# A nanobody on the helical face of a bacterial DUF2218 protein

The nanobody covers a largely helical surface on a bacterial DUF2218 domain-containing protein. Two helical stretches present histidines, arginines, a lysine and glutamates, along with hydrophobic side chains that are joined by others from a loop and a strand.

Target sequence: MTTVRADVRTDTPARWAKQLASHLGRKLTQEETPSGPQVVMDGEHGSARCLMDTTRPDVLRLEVEGSSPEVAERLTHVVGSHLERFGQKAGLVVEWHTP

Starting nanobody: QVQLQESGGGLVQAGGSLRLSCTTSGFISDLYIYSWFRQAPGEEREFVGAIIPAIDMTDYADSVKGRFTISRDNAKNTFYLQMNSLKTEDTAVYYCARGRSYTVYRPDDVWGQGTQVTVSS

Backbone model:
Amino acid sequence: MTTVRADVRTDTPARWAKQLASHLGRKLTQEETPSGPQVVMDGEHGSARCLMDTTRPDVLRLEVEGSSPEVAERLTHVVGSHLERFGQKAGLVVEWHTP
Amino acid sequence: QVQLQESGGGLVQAGGSLRLSCTTSGFISDLYIYSWFRQAPGEEREFVGAIIPAIDMTDYADSVKGRFTISRDNAKNTFYLQMNSLKTEDTAVYYCARGRSYTVYRPDDVWGQGTQVTVSS
Repeated sequence: MTTVRADVRTDTPARWAKQLASHLGRKLTQEETPSGPQVVMDGEHGSARCLMDTTRPDVLRLEVEGSSPEVAERLTHVVGSHLERFGQKAGLVVEWHTP
Repeated sequence: QVQLQESGGGLVQAGGSLRLSCTTSGFISDLYIYSWFRQAPGEEREFVGAIIPAIDMTDYADSVKGRFTISRDNAKNTFYLQMNSLKTEDTAVYYCARGRSYTVYRPDDVWGQGTQVTVSS
């Protein structure tokens, strides 16, 4: 299991999480959790999920957990690129770290 | 380093169609996102659309949604932009790109040289 995290500073974490999960839900499994929406990527090379944690009012926490480093990295690229596109005018930056 | 080359640009009448190709010197990889951008004179480069191989998904700017389609042929290391119902405001130089993000310019992104599309009324 590989875990990667990004804390994205924003005044509207729930709004971004909703937009991101809804958009990716076109191809990925969308789930609700107590901490916020989650998307799941399953494939023949393994699985990964991204929790969009909105429990803090000034941060959208993205937490990717994958069955391997390679699968986790693929989902970080998918999630990060979409959020940066959605939030370009708001200046959103997604930087991934190992917690 | 991977190189990208666009082809298929030209002059077309409004309402017409055109298909652009982007040939890569390497394999199309699930690690990257493959994108089309365009730039009109005096304007900033604008996102047109992308294909995300890892989840087999395409995404489009609102201005082209429903008219443009991105596809790929992995055997030819090529991805495409099919442009239908062209408008004069689609006139631009079109660039293909490969990167880890299609919405943030990064130093490790790879860009093609561009191909001109001109839509006449």

All structures and binding effects here come from computation, not from experiment. Residues are numbered sequentially along each chain, not by an antibody scheme.

At the start, the nanobody's CDR1 lies against target E73, R74 and H77. CDR2 spans both helices, from target H23 and K27 to V78 and H82, while CDR3 runs along the second helix to R85. Each trial mutates the baseline, meaning the best design so far, and is judged against it.

## CDR3 and the CDR2 contacts across the helices

Trial 1 makes P107E in CDR3, and predicted binding is essentially unchanged. Neither proline nor glutamate keeps a steady contact with the target. Binder Y102 loses its hydrogen bond to target R85, at no apparent net cost. The starting design remains the baseline.

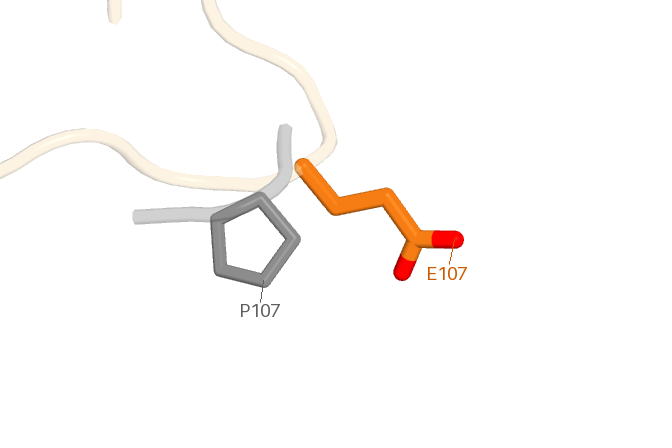
P107E, with the old side chain gray and the new one orange; target residues, blue in close-ups, are too distant to be drawn here. Dashes in these pictures mark polar contacts in a single prediction; a bond that most other predictions lack is treated as absent in the text.

Trial 2, D59G/R106N, is predicted to destabilize the complex severely. In the baseline, CDR2 residue D59 hydrogen-bonds to target H23 and forms a salt bridge with target R85, whereas R106 in CDR3 only grazes target E84 and V94. The variant cannot be placed reliably on the target. Losing the carboxylate is the likelier cause, though the trial does not separate the mutations, and neither is kept.

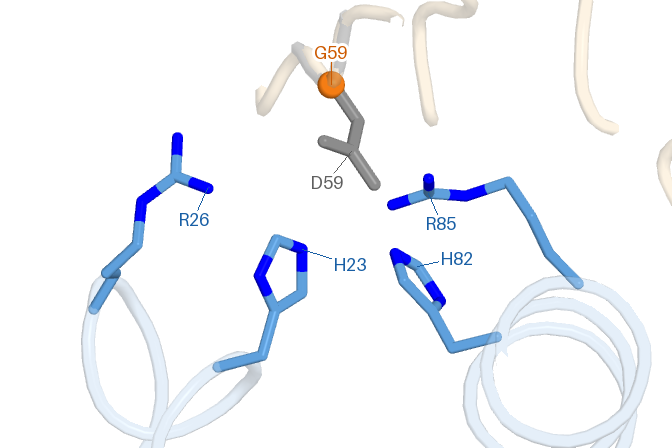
D59G, with the variant superimposed on the earlier design's pose, beside target H23, R26, H82 and R85.

In trial 3, M57F in CDR2 is predicted to diminish binding. The methionine lies against target H23 and K27, and its flexible chain may fit there in a way that a rigid ring cannot. That is only an inference, because the variant has no dependable pose. Methionine stays.

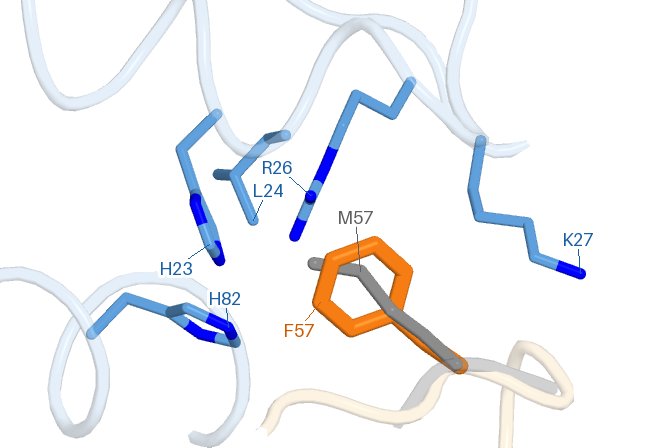
M57F with target H23, L24, R26, K27 and H82.

Trial 4 tests I55N, also in CDR2, and the complex is predicted to be greatly destabilized. The isoleucine sits on a hydrophobic patch formed by target L28, M41 and V78. Asparagine is similar in size, but its amide would presumably shed water without finding hydrogen-bond partners there. No convincing binding arrangement emerges, and the mutation is dropped.

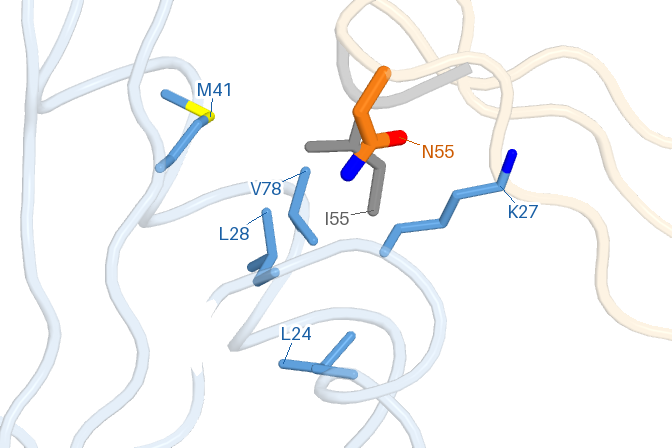
I55N, overlaid on the earlier design's pose, with target L24, K27, L28, M41 and V78.

## CDR2 around target V78

Trial 5 combines I52Y/R106Y and is predicted to boost binding strongly. In CDR2, I52 rests only on target H82; the tyrosine keeps that contact, extends to target V78 and hydrogen-bonds to target S81. Y106 in CDR3 has no lasting contact with the target. Elsewhere, binder I33 settles against target H77, while binder Y102 gives up hydrogen bonds to target H82 and R85, and binder T103 comes off R85.

The contacts point to position 52, although this trial alone cannot assign the credit. Both mutations enter the baseline.

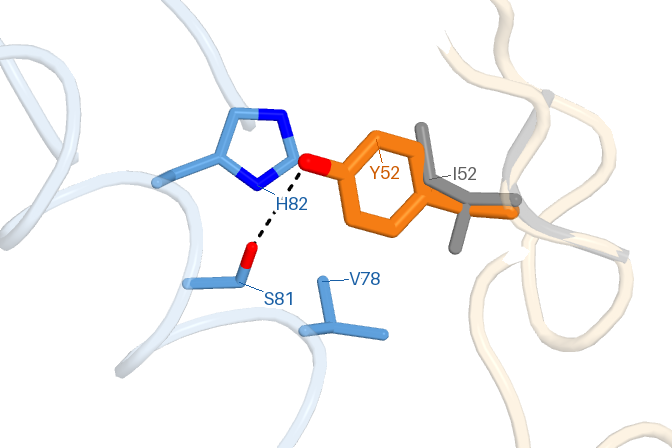
I52Y with target V78, S81 and H82.

A large predicted stabilization of the complex follows from A54V in trial 6. The CDR2 alanine only brushes target M41, R74 and V78, whereas valine packs against M41 and R74, plausibly filling spare room beside the hydrophobic patch. Other contacts tighten too: binder D30 gains a salt bridge to target R74, binder L31 leans on that same arginine, and binder Y52 closes onto target S81. V54 is carried forward.

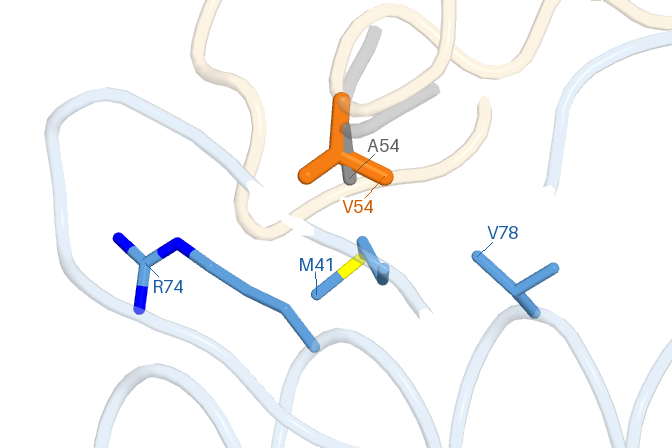
A54V with target M41, R74 and V78.

Trial 7, the reversion Y52I, is predicted to diminish binding sharply. Isoleucine hardly reaches target V78 and H82, and it has no hydroxyl for target S81. Binder D30 and L31 also lose their newly gained interactions with target R74, and fresh CDR3 contacts with target S81, E84 and R85 do not compensate. Because binder Y106 is still present, this isolates Y52 as a major contributor in the current background. The tyrosine stays.

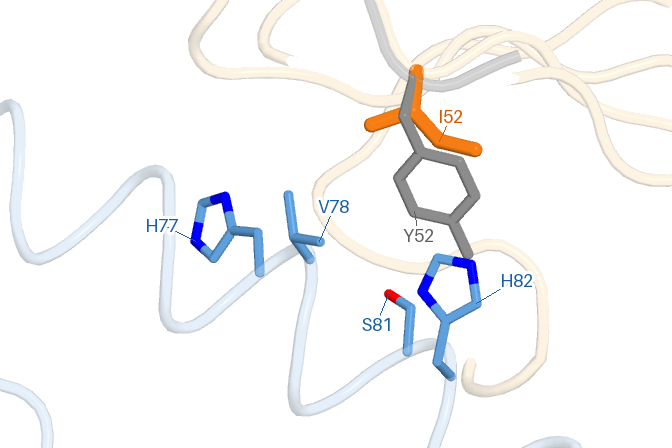
Y52I with target H77, V78, S81 and H82.

With Y52V/D59T in trial 8, the prediction is a heavily destabilized complex. In this baseline, binder D59 hydrogen-bonds to target H23 and H82 and pairs with target R26 and R85. Neutral threonine cannot make those salt bridges, and valine lacks the reach and hydroxyl of binder Y52. The variant's placement is uncertain, and either mutation or both could be responsible. The baseline holds.

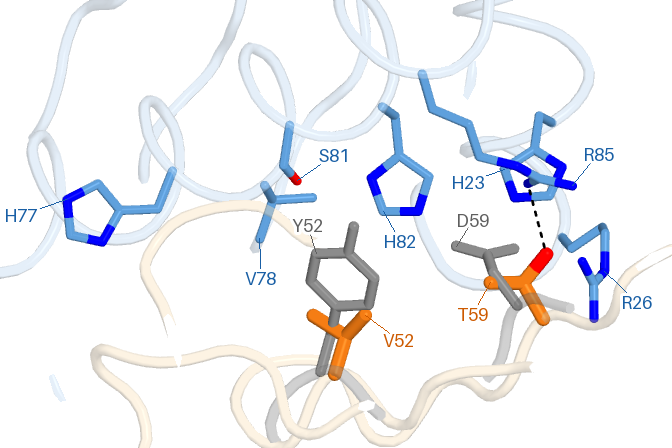
Y52V/D59T with target H23, R26, H77, V78, S81, H82 and R85.

## CDR1 beside target R74 and H77

Trial 9 introduces S29D, which is predicted to boost binding. The serine has no stable partner on the target, but aspartate forms a salt bridge with target R74, joining binder D30 at that arginine. D30 also comes to rest against H45 in a target loop. Added negative charge beside the guanidinium group is a reasonable explanation, and D29 joins the baseline.

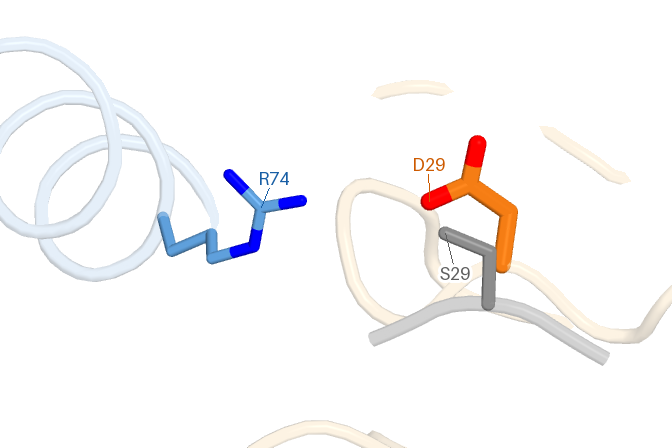
S29D with target R74.

In trial 10, I33T is predicted to destabilize the complex markedly. Isoleucine packs against target H77; threonine still does so and adds hydrogen bonds to it, including through the backbone. These local contacts do not explain the result. Farther along CDR1, however, D29 loses its salt bridge to target R74 and D30 loses its hydrogen bond and packing with target H45, so the loop may have shifted unfavorably. Isoleucine is retained.

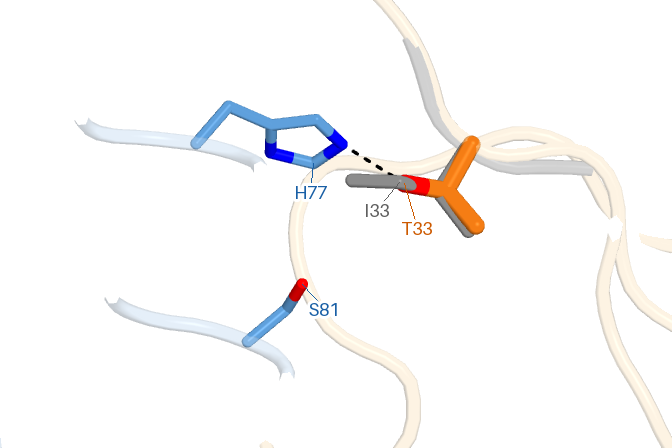
I33T with target H77 and S81.

Predicted binding is greatly diminished by L31D in trial 11. The leucine lies across target E73, R74 and H77. Aspartate keeps the backbone hydrogen bond to H77 but trades all that packing for a salt bridge to R74. Meanwhile, binder D29 loses its own bridge to R74, and binder D30 parts from target H45. The new charge seems to displace an existing interaction while sacrificing a useful nonpolar surface, and it is not adopted.

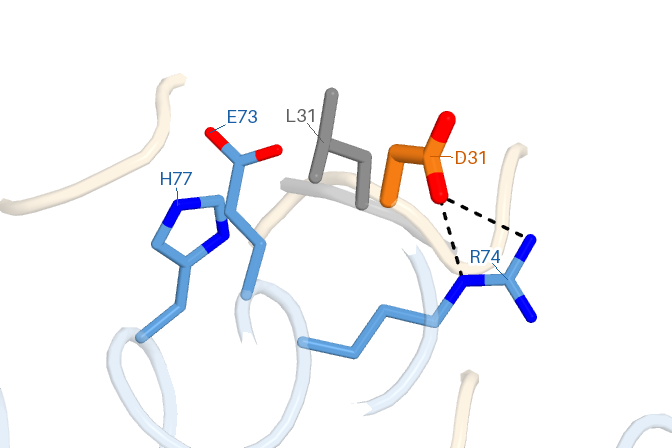
L31D with target E73, R74 and H77.

## The site at target S81 and H82, and the flanking loops

Trial 12 pairs D29F/Y52E, and the complex is predicted to be much less stable. Phenylalanine finds no steady contact to replace the salt bridge with target R74. Glutamate touches target H77 and H82 but lacks the tyrosine's interactions with V78 and S81. Nearby packing reshuffles, with binder V54 moving from target M41 to V78 and binder D30 leaving target H45. Both mutations remove contacts, so the cost cannot be apportioned, and both are discarded.

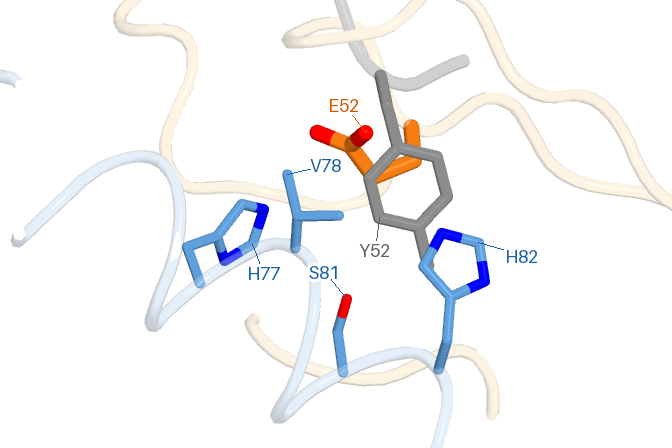
Y52E with target H77, V78, S81 and H82.

Y52R/Y106G, in trial 13, is predicted to diminish binding substantially. Arginine reproduces much of the tyrosine's role, lying against target V78 and H82 and hydrogen-bonding to S81, and binder position 106 has no steady contact before or after. CDR3 gains interactions, including a salt bridge from R100 to target E73, but CDR1 loses the links from D29 to target R74 and from D30 to target H45.

A flexible cation may be a poor substitute for a ring on this arginine-rich face, or glycine may loosen CDR3. The trial cannot distinguish these, and the baseline is unchanged.

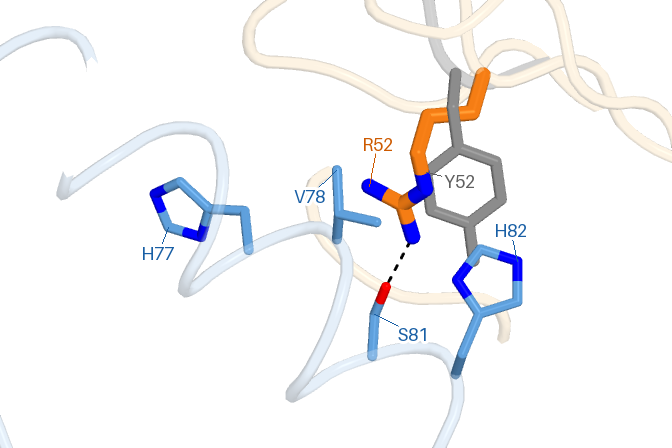
Y52R with target H77, V78, S81 and H82.

## The hydrophobic patch and the target's arginines

Trial 14, I55D, is predicted to destabilize the complex severely. The baseline isoleucine nestles among target K27, L28, M41 and V78, and the variant yields no trustworthy pose. Even with a lysine nearby, burying a carboxylate there is probably costly. Together with I55N, this suggests a need for nonpolar bulk, and I55 remains.

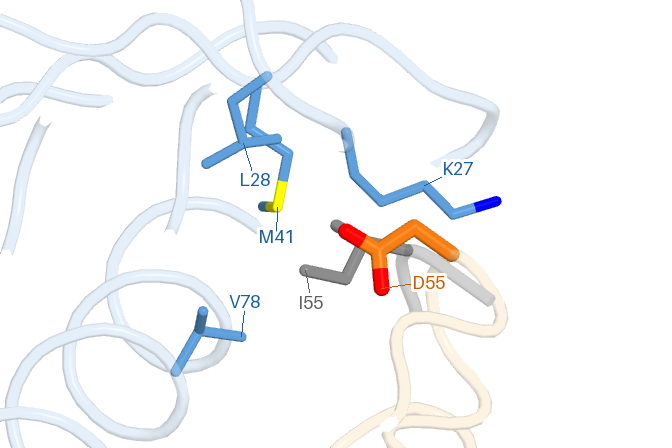
I55D, superimposed on the earlier design's pose, with target K27, L28, M41 and V78.

For D59L in trial 15, the prediction is again greatly diminished binding. Leucine can replace neither the aspartate's hydrogen bonds to target H23 and H82 nor its salt bridges to target R26 and R85, and the nanobody no longer has a well-defined position. This single mutation supports what the glycine and threonine double mutants only suggest, that the carboxylate matters. D59 is kept.

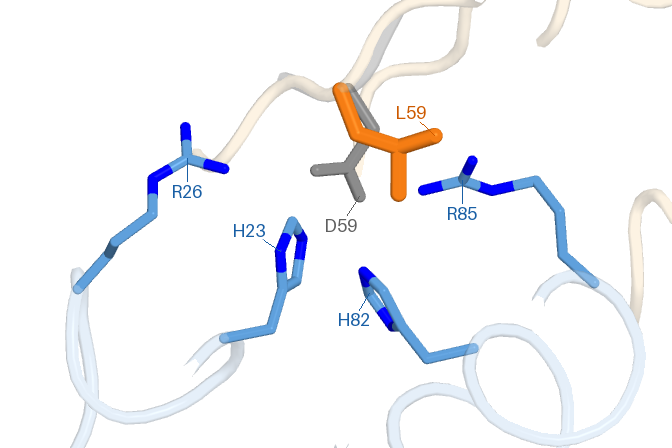
D59L, overlaid on the earlier design's pose, with target H23, R26, H82 and R85.

Trial 16 makes D29K, which is predicted to destabilize the complex strongly. The salt bridge to target R74 disappears, and lysine finds no other steady partner. Binder D30 also loses its bridge to R74 and its hold on target H45, which a salt bridge from binder R100 to target E73 does not offset. Repulsion from R74 is a plausible cause, consistent with aspartate faring better than serine here. The aspartate stays.

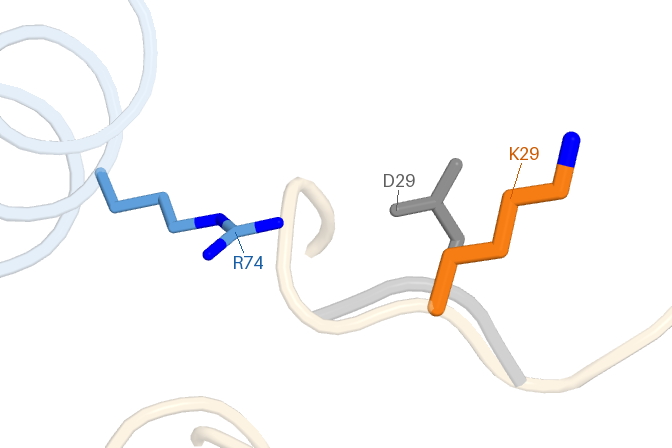
D29K with target R74.

## The interface as a whole

The best design is the baseline set in trial 9, carrying S29D/I52Y/A54V/R106Y. Its interface is modelled with confidence, and its complex is predicted to be far more stable than the starting one.

Final nanobody: QVQLQESGGGLVQAGGSLRLSCTTSGFIDDLYIYSWFRQAPGEEREFVGAIYPVIDMTDYADSVKGRFTISRDNAKNTFYLQMNSLKTEDTAVYYCARGRSYTVYYPDDVWGQGTQVTVSS

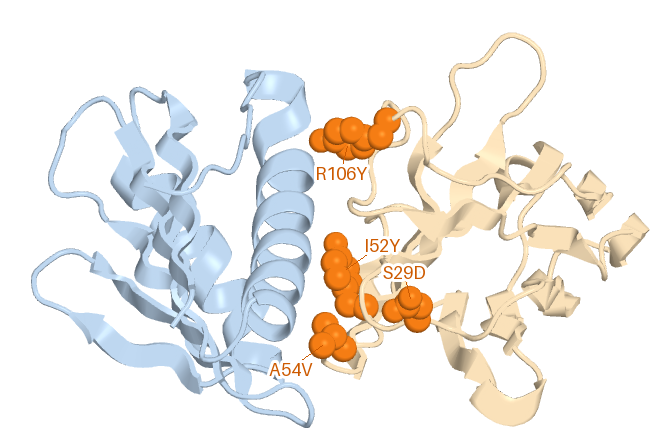
The whole final complex, with the target pale blue, the binder pale orange and the side chains that differ from the start as orange spheres.

The predictions favor a binder whose CDR2 fits closely around target M41 and V78. That means isoleucine at binder position 55, valine rather than alanine at 54, and tyrosine at 52, which both packs against target V78 and H82 and hydrogen-bonds to S81. Next to this core, they favor a flexible methionine at binder position 57 and an aspartate at 59 among target H23, R26, H82 and R85.

In CDR1, they favor aspartate at 29, joining D30 beside target R74, with nonpolar L31 and I33 against target H77. CDR3 residues 100 to 102 line the same helix out to target Q88, and framework F47 rests on target R85, but their preferences are untested. Binder Y106 is carried along without evidence of a benefit of its own.

The changes to avoid, by these predictions, are polar replacements at binder positions 31, 33 and 55, phenylalanine at 57, a positive charge at 29, and loss of either Y52 or D59. A new hydrogen bond or salt bridge on this surface appears to help most when it adds to the surrounding packing and charge pairs without displacing them.